Scientist: How does an antibody grip a largely helical site where greasy side chains lie among charged and polar ones? It has to cover the former without stranding the latter away from water. The target is the tRNA uridine 5-carbamoylmethylation protein Kti12 from Duganella, possibly just one domain of it.

Target sequence: MSTSQQRAVYEFYTQNIKSTIGLRGFSLQLRVEKAATLDELRQLRDPFVEAVQKAKGRDKAALLAQQLDALLNDPD

Starting antibody Fv: VH: EVQLVQSGAEVKKPGESLKISCKGSGYSFTDYLIGWVRQMPGEGLEWLGIIYTRDGVAKYSPSFQGQVTISVDKSINTAYLHWSSLKASDTAMYFCARTFDEDLEDPELGIAFDPWGQGTLVTVSS VL: EIQMTQSPSTLSASVGDRVTITCRASQSISSYLAWYQQKPGKAPKLLIYKASSLQSGVPSRFSASGSGTEFTLTISGLQPDDFATYYCQQYDGLSIAFGQGTKVEIK

Co-folded model of the target and the binder:
């Protein structure tokens, strides 16, 4: 049972893992694909932000965290 | 030179187990994914699954889920494809392939393949 | 699962011809599509990645275009070395699917 918020968060993760984290994001992307609920997607926030920081540095991680938090806190 | 070298051809009987190998060299093995692709005689390419060599987490094609096991031994830069009980319908050429990355300094998650192993022919007959 | 359909399945052509192979995805895959060449008894060889980018070492007579659901591979001025089977492959996300292949044969 997907919501438009859940779909938006899923698409955000998928696009940014692919373009920003790259191949090292494979296991994280697999967790995104297995997530069945918004709560499960929310649990991936901190691992995602940490992976972006490792791949692209602190400034990129802060930018994407802000965008992700907006999606996570924006009810349909 | 980046290479994937596969184990040699196999002739087996139905019900036997088999593990074929794919050894990577010339690159940092744990930085890439390895995919396995089947080609039945006279037919096209079929994706079986892909594994991240660093942590051993695999994703399988739905068509092959539960039929084969993909694994890795990163201490010897080797990926494996394993059957616990072979069937005659498993007769095929099996390729391993490494994920392609056009920018090694800023890699993007891309699951196109280059290079490929030379293939392992598996023949299963009574 | 995303289905990939190639057309034609077989194509007869002569040296010097311009040939076009089409690949259609069952849903949008953006530009995440690769093209491979395979000769009998050999592993596939990557020709094109991200729908239109030519892999290093691939002759410039190979070109490709498309996005979304429709993609083409074109060989301009077919050479003897180009008689082979060609496969498209989608890689949007972690799902992988190949087209069924297009065999390019001598007319």

Colleague: Every structure and outcome here is computed, and none is measured. HC and LC mark the antibody's heavy and light chains, and residues without either label belong to the target. Numbering runs sequentially along each chain. Each round mutates the best design so far, the template.

Scientist: What does HC Leu33→Ala do in CDR-H1?

Colleague: It ranks lower. The leucine rests against Phe26, while the alanine variant has no reliably modelled binding pose. A methyl group probably covers too little of that ring.

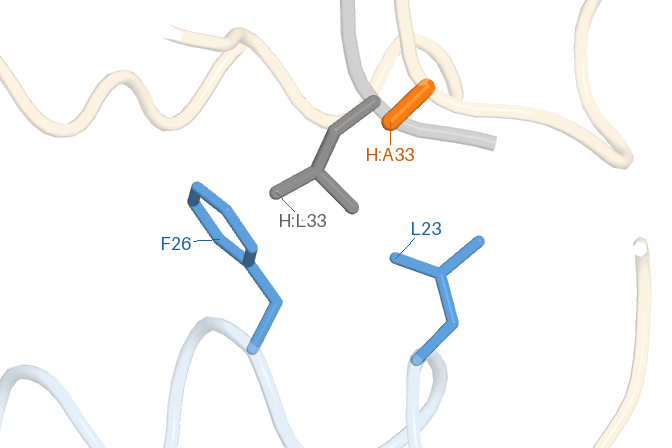
HC Leu33→Ala beside Leu23 and Phe26, with the old side chain gray, the new one orange and target residues blue. Only one of the repeated predictions is pictured each time, with dashes for its possible hydrogen bonds; the discussion ignores those that don't recur across predictions.

Scientist: And HC Tyr52→Phe, in CDR-H2?

Colleague: The calculation disfavors it. The tyrosine lies against Arg24 and Phe26. Phenylalanine lacks only the hydroxyl, yet the pose becomes uncertain. That suggests the hydroxyl matters, though the contacts don't show why.

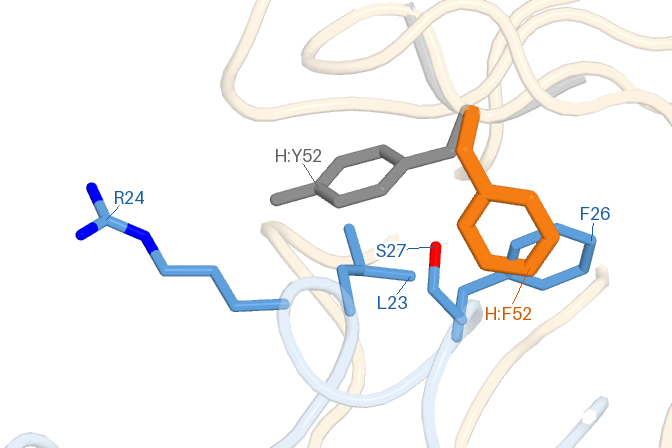
HC Tyr52→Phe, overlaid on the template's pose near Arg24 and Phe26.

Scientist: What about HC Tyr52→Thr?

Colleague: That is a poorer predicted binder, with no dependable pose. Threonine offers a hydroxyl but no ring to span Arg24 and Phe26. Since neither replacement suffices, the position seems to need both tyrosine's ring and its polar tip.

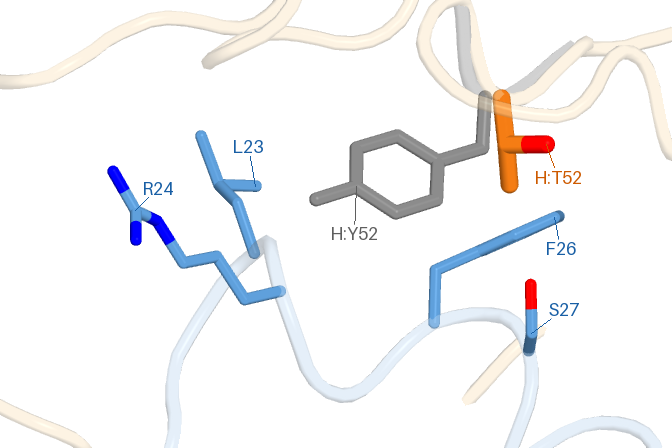
HC Tyr52→Thr, superimposed on the template's pose beside Arg24 and Phe26.

Scientist: How does HC Leu109→Ser fare in CDR-H3?

Colleague: It is predicted to bind worse. The leucine contacts Lys18, Gly22 and Leu23, and its backbone hydrogen-bonds to that of Lys18. Serine could in principle keep that bond, so lost nonpolar surface is the likelier cause, although the variant's placement is unresolved.

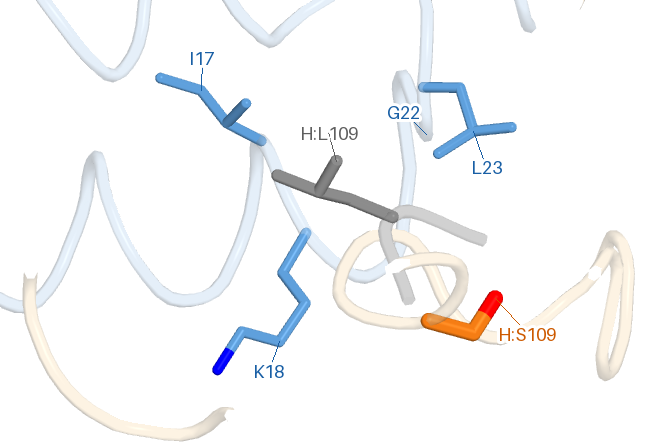
HC Leu109→Ser, laid onto the template's pose near Lys18, Gly22 and Leu23.

Scientist: What follows from HC Asp55→Gly in CDR-H2?

Colleague: It ranks far lower. The aspartate hydrogen-bonds to Ser27, and with glycine no clear pose emerges. Removing the acceptor and loosening the loop could both contribute.

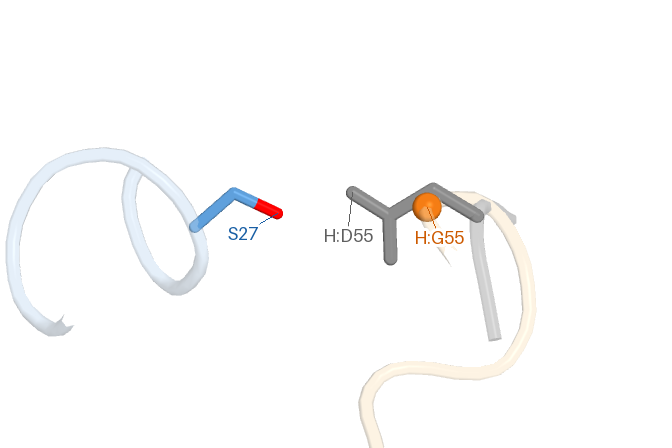
HC Asp55→Gly beside Ser27.

Scientist: And HC Lys59→Asn, in the same loop?

Colleague: It is predicted to destabilize the complex. Lysine lies along Leu30 and forms a salt bridge with Glu33. Asparagine is shorter and neutral, so presumably does neither job well, but its pose is too uncertain to tell.

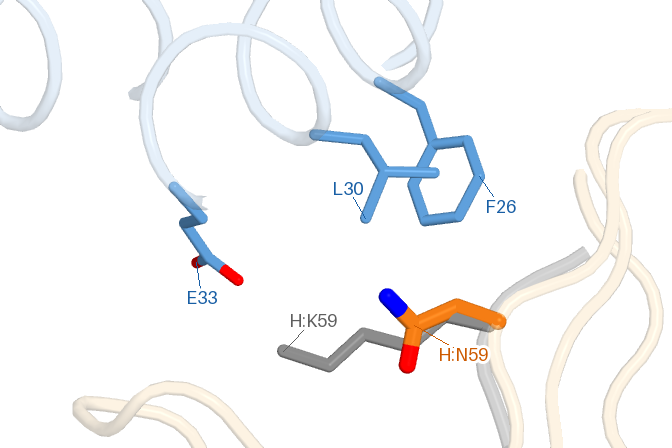
HC Lys59→Asn, overlaid on the template's pose near Leu30 and Glu33.

Scientist: What does LC Leu94→Trp do in CDR-L3?

Colleague: This mutation is disfavored, so the starting design remains the template. The leucine fits against Phe26, Gln29 and Leu30. An indole may be too bulky there, though there is no trustworthy pose to confirm crowding.

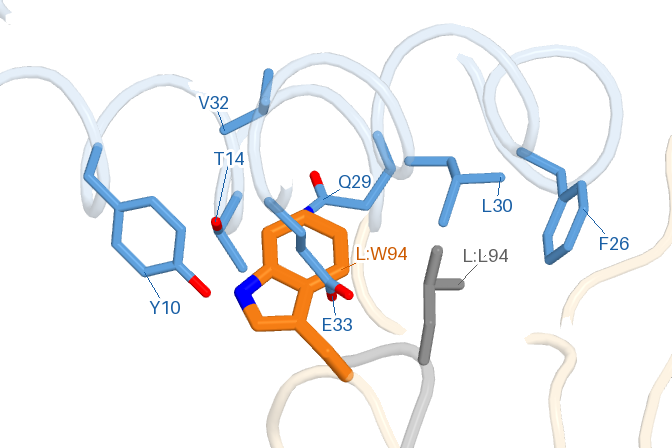
LC Leu94→Trp, superimposed on the template's pose among Phe26, Gln29 and Leu30.

Scientist: And next door, LC Gly93→Trp?

Colleague: It is predicted to bind far better and becomes the template. Glycine only grazes Lys18, whereas tryptophan spreads across Ile17, Lys18, Gly22, Leu23 and Gln29, and hydrogen-bonds to Gln29. Meanwhile HC Lys59 loses its salt bridge to Glu33, and HC Leu109 loses its backbone bond to Lys18 and its contact with Gly22. Covering this patch with a broad ring apparently outweighs those losses.

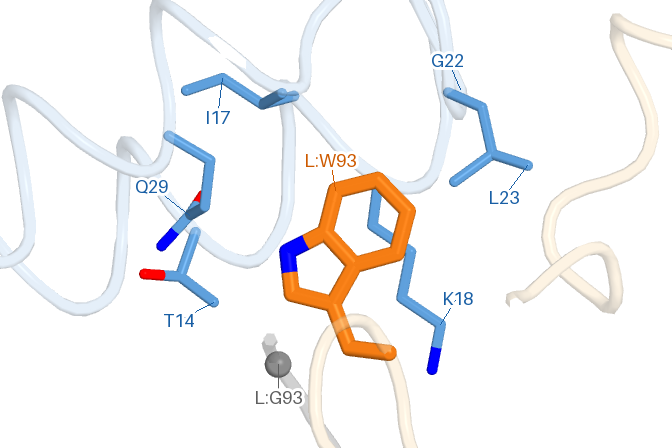
LC Gly93→Trp with Ile17, Lys18, Gly22, Leu23 and Gln29.

Scientist: What about HC Ile50→Phe together with LC Asp92→Ser?

Colleague: The pair ranks lower and is dropped. At HC position 50, in CDR-H2, either side chain meets Phe26. In CDR-L3, the aspartate's faint contact with Lys18 disappears with serine. HC Lys59 regains its salt bridge and HC Glu108 reaches Lys18, so the contacts don't readily explain the decline, and neither mutation can be blamed alone.

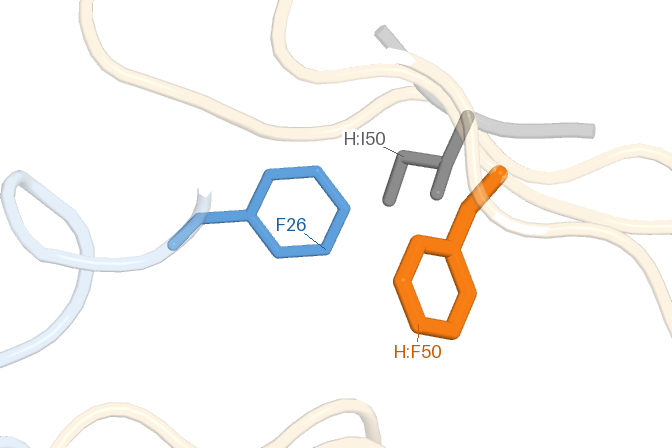
HC Ile50→Phe beside Phe26.

Scientist: How does HC Thr99→Asn fare in CDR-H3?

Colleague: It ranks about level, and the template stays. Threonine sits against Leu23, which asparagine merely brushes. The salt bridge from HC Lys59 to Glu33 returns, perhaps offsetting that loss.

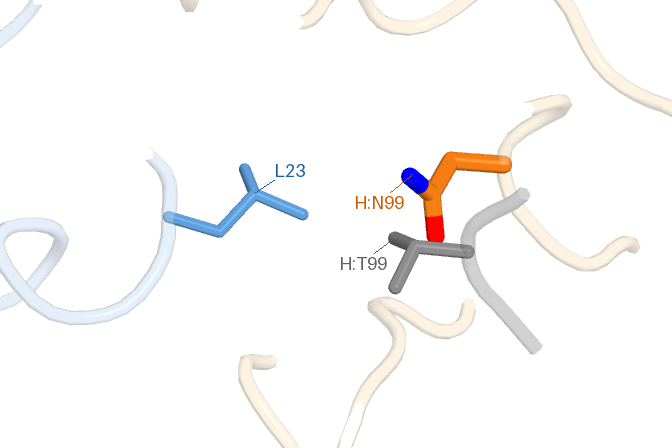
HC Thr99→Asn beside Leu23.

Scientist: And a round combining HC Leu104→Met with LC Leu94→Ile?

Colleague: The calculation favors it, and both carry forward. In CDR-H3, leucine's contact with Arg24 gives way to methionine lying against Leu23, with a hydrogen bond between their backbones. The LC isoleucine keeps its predecessor's contacts with Phe26 and Gln29. Flexible methionine may help its loop settle, but the two contributions can't be separated.

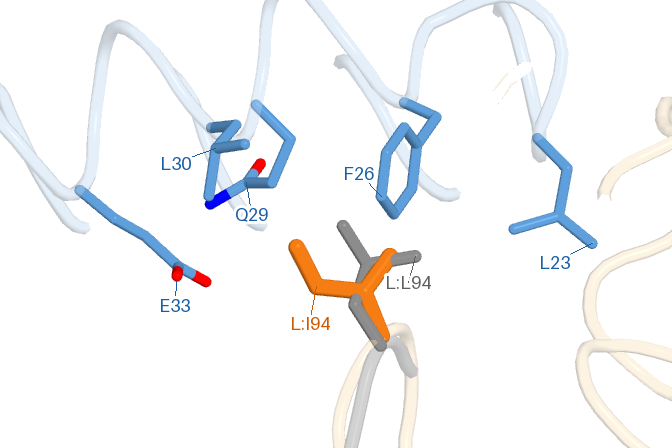
LC Leu94→Ile near Phe26 and Gln29.

Scientist: What happens with HC Leu33→Tyr plus HC Asp103→Pro?

Colleague: That makes a much poorer predicted binder. Tyrosine keeps the Phe26 contact, reaches Leu23 and hydrogen-bonds to its backbone. Neither residue at HC position 103 steadily touches the target. However, HC Met104 loses its hold on Leu23, backbone bond included, and HC Glu105 loses a salt bridge to Arg24. Tyrosine might displace CDR-H3, or proline might distort it.

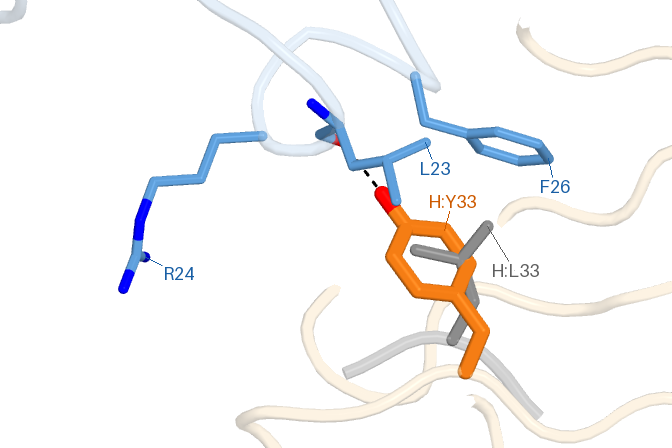
HC Leu33→Tyr with Leu23, Arg24 and Phe26.

Scientist: And HC Asp101→Ser, in CDR-H3?

Colleague: It ranks higher and joins the template. Neither side chain makes lasting contact with the target, and LC Asp92 loses a salt bridge it has to Lys18 in the preceding template. The contacts don't explain the gain; an effect on loop shape or charge is only a guess.

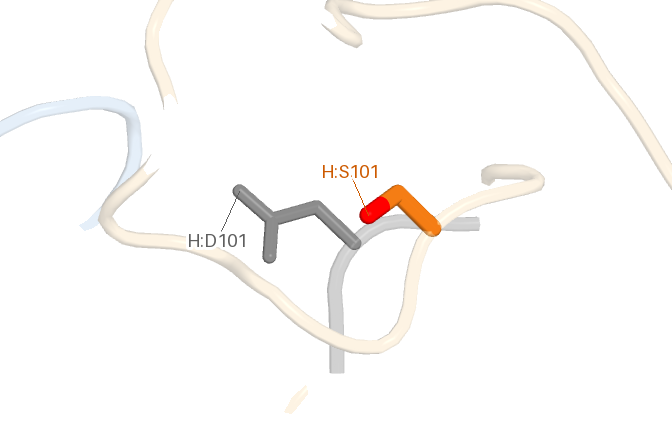
HC Asp101→Ser, with no target residue near enough to draw.

Scientist: What does LC Trp93→Asp do?

Colleague: It is predicted to destabilize the complex greatly, leaving no well-defined pose. A small, charged carboxylate presumably cannot replace the indole's cover over Ile17, Lys18, Gly22 and Leu23, or donate a hydrogen bond to Gln29.

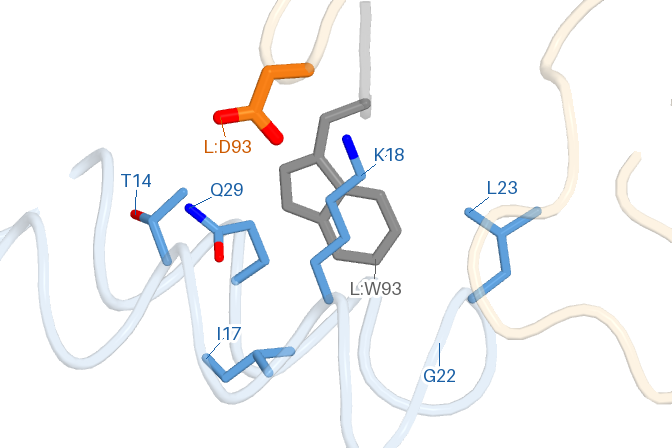
LC Trp93→Asp, overlaid on the template's pose near Ile17, Lys18, Leu23 and Gln29.

Scientist: And LC Ile94→Asn?

Colleague: The calculation strongly disfavors it. In this template isoleucine nestles against Phe26, Gln29 and Glu33, while the variant cannot be placed reliably. Asparagine is not much smaller, so putting a polar amide against the Phe26 ring is the likely problem.

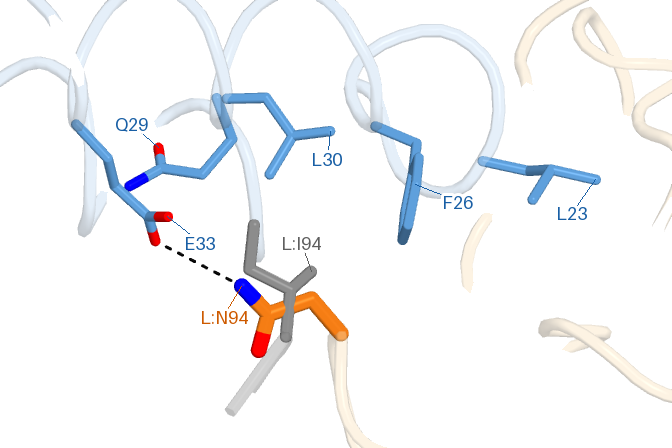
LC Ile94→Asn with Phe26, Gln29 and Glu33.

Scientist: How does HC Leu33→Ala fare on the present template?

Colleague: It is predicted to bind far worse. Alanine touches Leu23 instead of Phe26. HC Tyr52 gains contact with Leu23, but HC Ile111 loses it, and HC Met104 gives up both its backbone bond to Leu23 and its contact with Arg24. The leucine may therefore support CDR-H3's placement as well as cover Phe26.

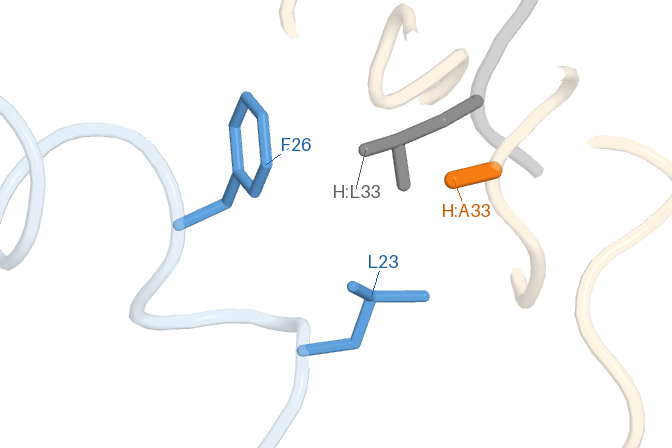
HC Leu33→Ala near Leu23 and Phe26.

Scientist: Which design comes out best overall?

Colleague: The one carrying LC Gly93→Trp, LC Leu94→Ile, HC Leu104→Met and HC Asp101→Ser. It ranks far higher than the start, and its interface is modelled with confidence.

Final sequences: VH: EVQLVQSGAEVKKPGESLKISCKGSGYSFTDYLIGWVRQMPGEGLEWLGIIYTRDGVAKYSPSFQGQVTISVDKSINTAYLHWSSLKASDTAMYFCARTFSEDMEDPELGIAFDPWGQGTLVTVSS VL: EIQMTQSPSTLSASVGDRVTITCRASQSISSYLAWYQQKPGKAPKLLIYKASSLQSGVPSRFSASGSGTEFTLTISGLQPDDFATYYCQQYDWISIAFGQGTKVEIK

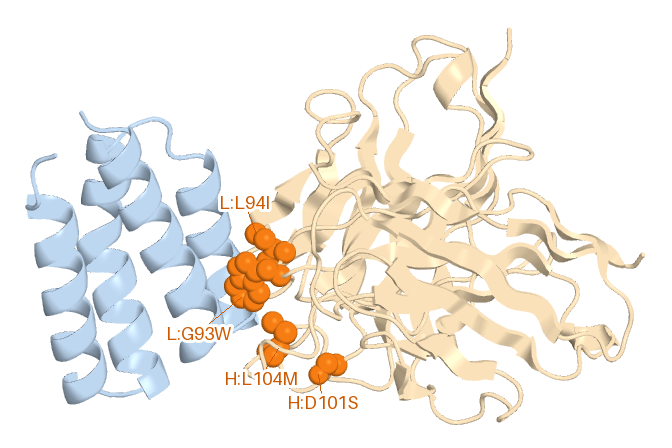
The whole final complex, with the target pale blue, the binder pale orange and side chains that differ from the start as orange spheres.

Scientist: So what does this target want from a binder?

Colleague: The predictions favor well-fitted nonpolar cover around Leu23 and Phe26. The clearest gain comes from LC Trp93, a broad aromatic that also hydrogen-bonds to Gln29. Around Phe26, they favor medium-sized aliphatic side chains at HC Leu33 and LC Ile94, plus the complete phenol of HC Tyr52. HC Ile50 and HC Met104 contribute contacts too, though both positions are varied only in pairs.

For the polar residues, they favor a hydrogen-bond partner for Ser27, as HC Asp55 provides, and the long, positive HC Lys59 near Leu30 and Glu33, even though its salt bridge comes and goes.

They argue against trimming these side chains, putting small polar residues at LC positions 93 and 94 or HC position 109, and placing tryptophan at LC position 94. Added bulk seems most useful where the target is left uncovered, and each new contact has to be weighed against what the neighboring loops lose.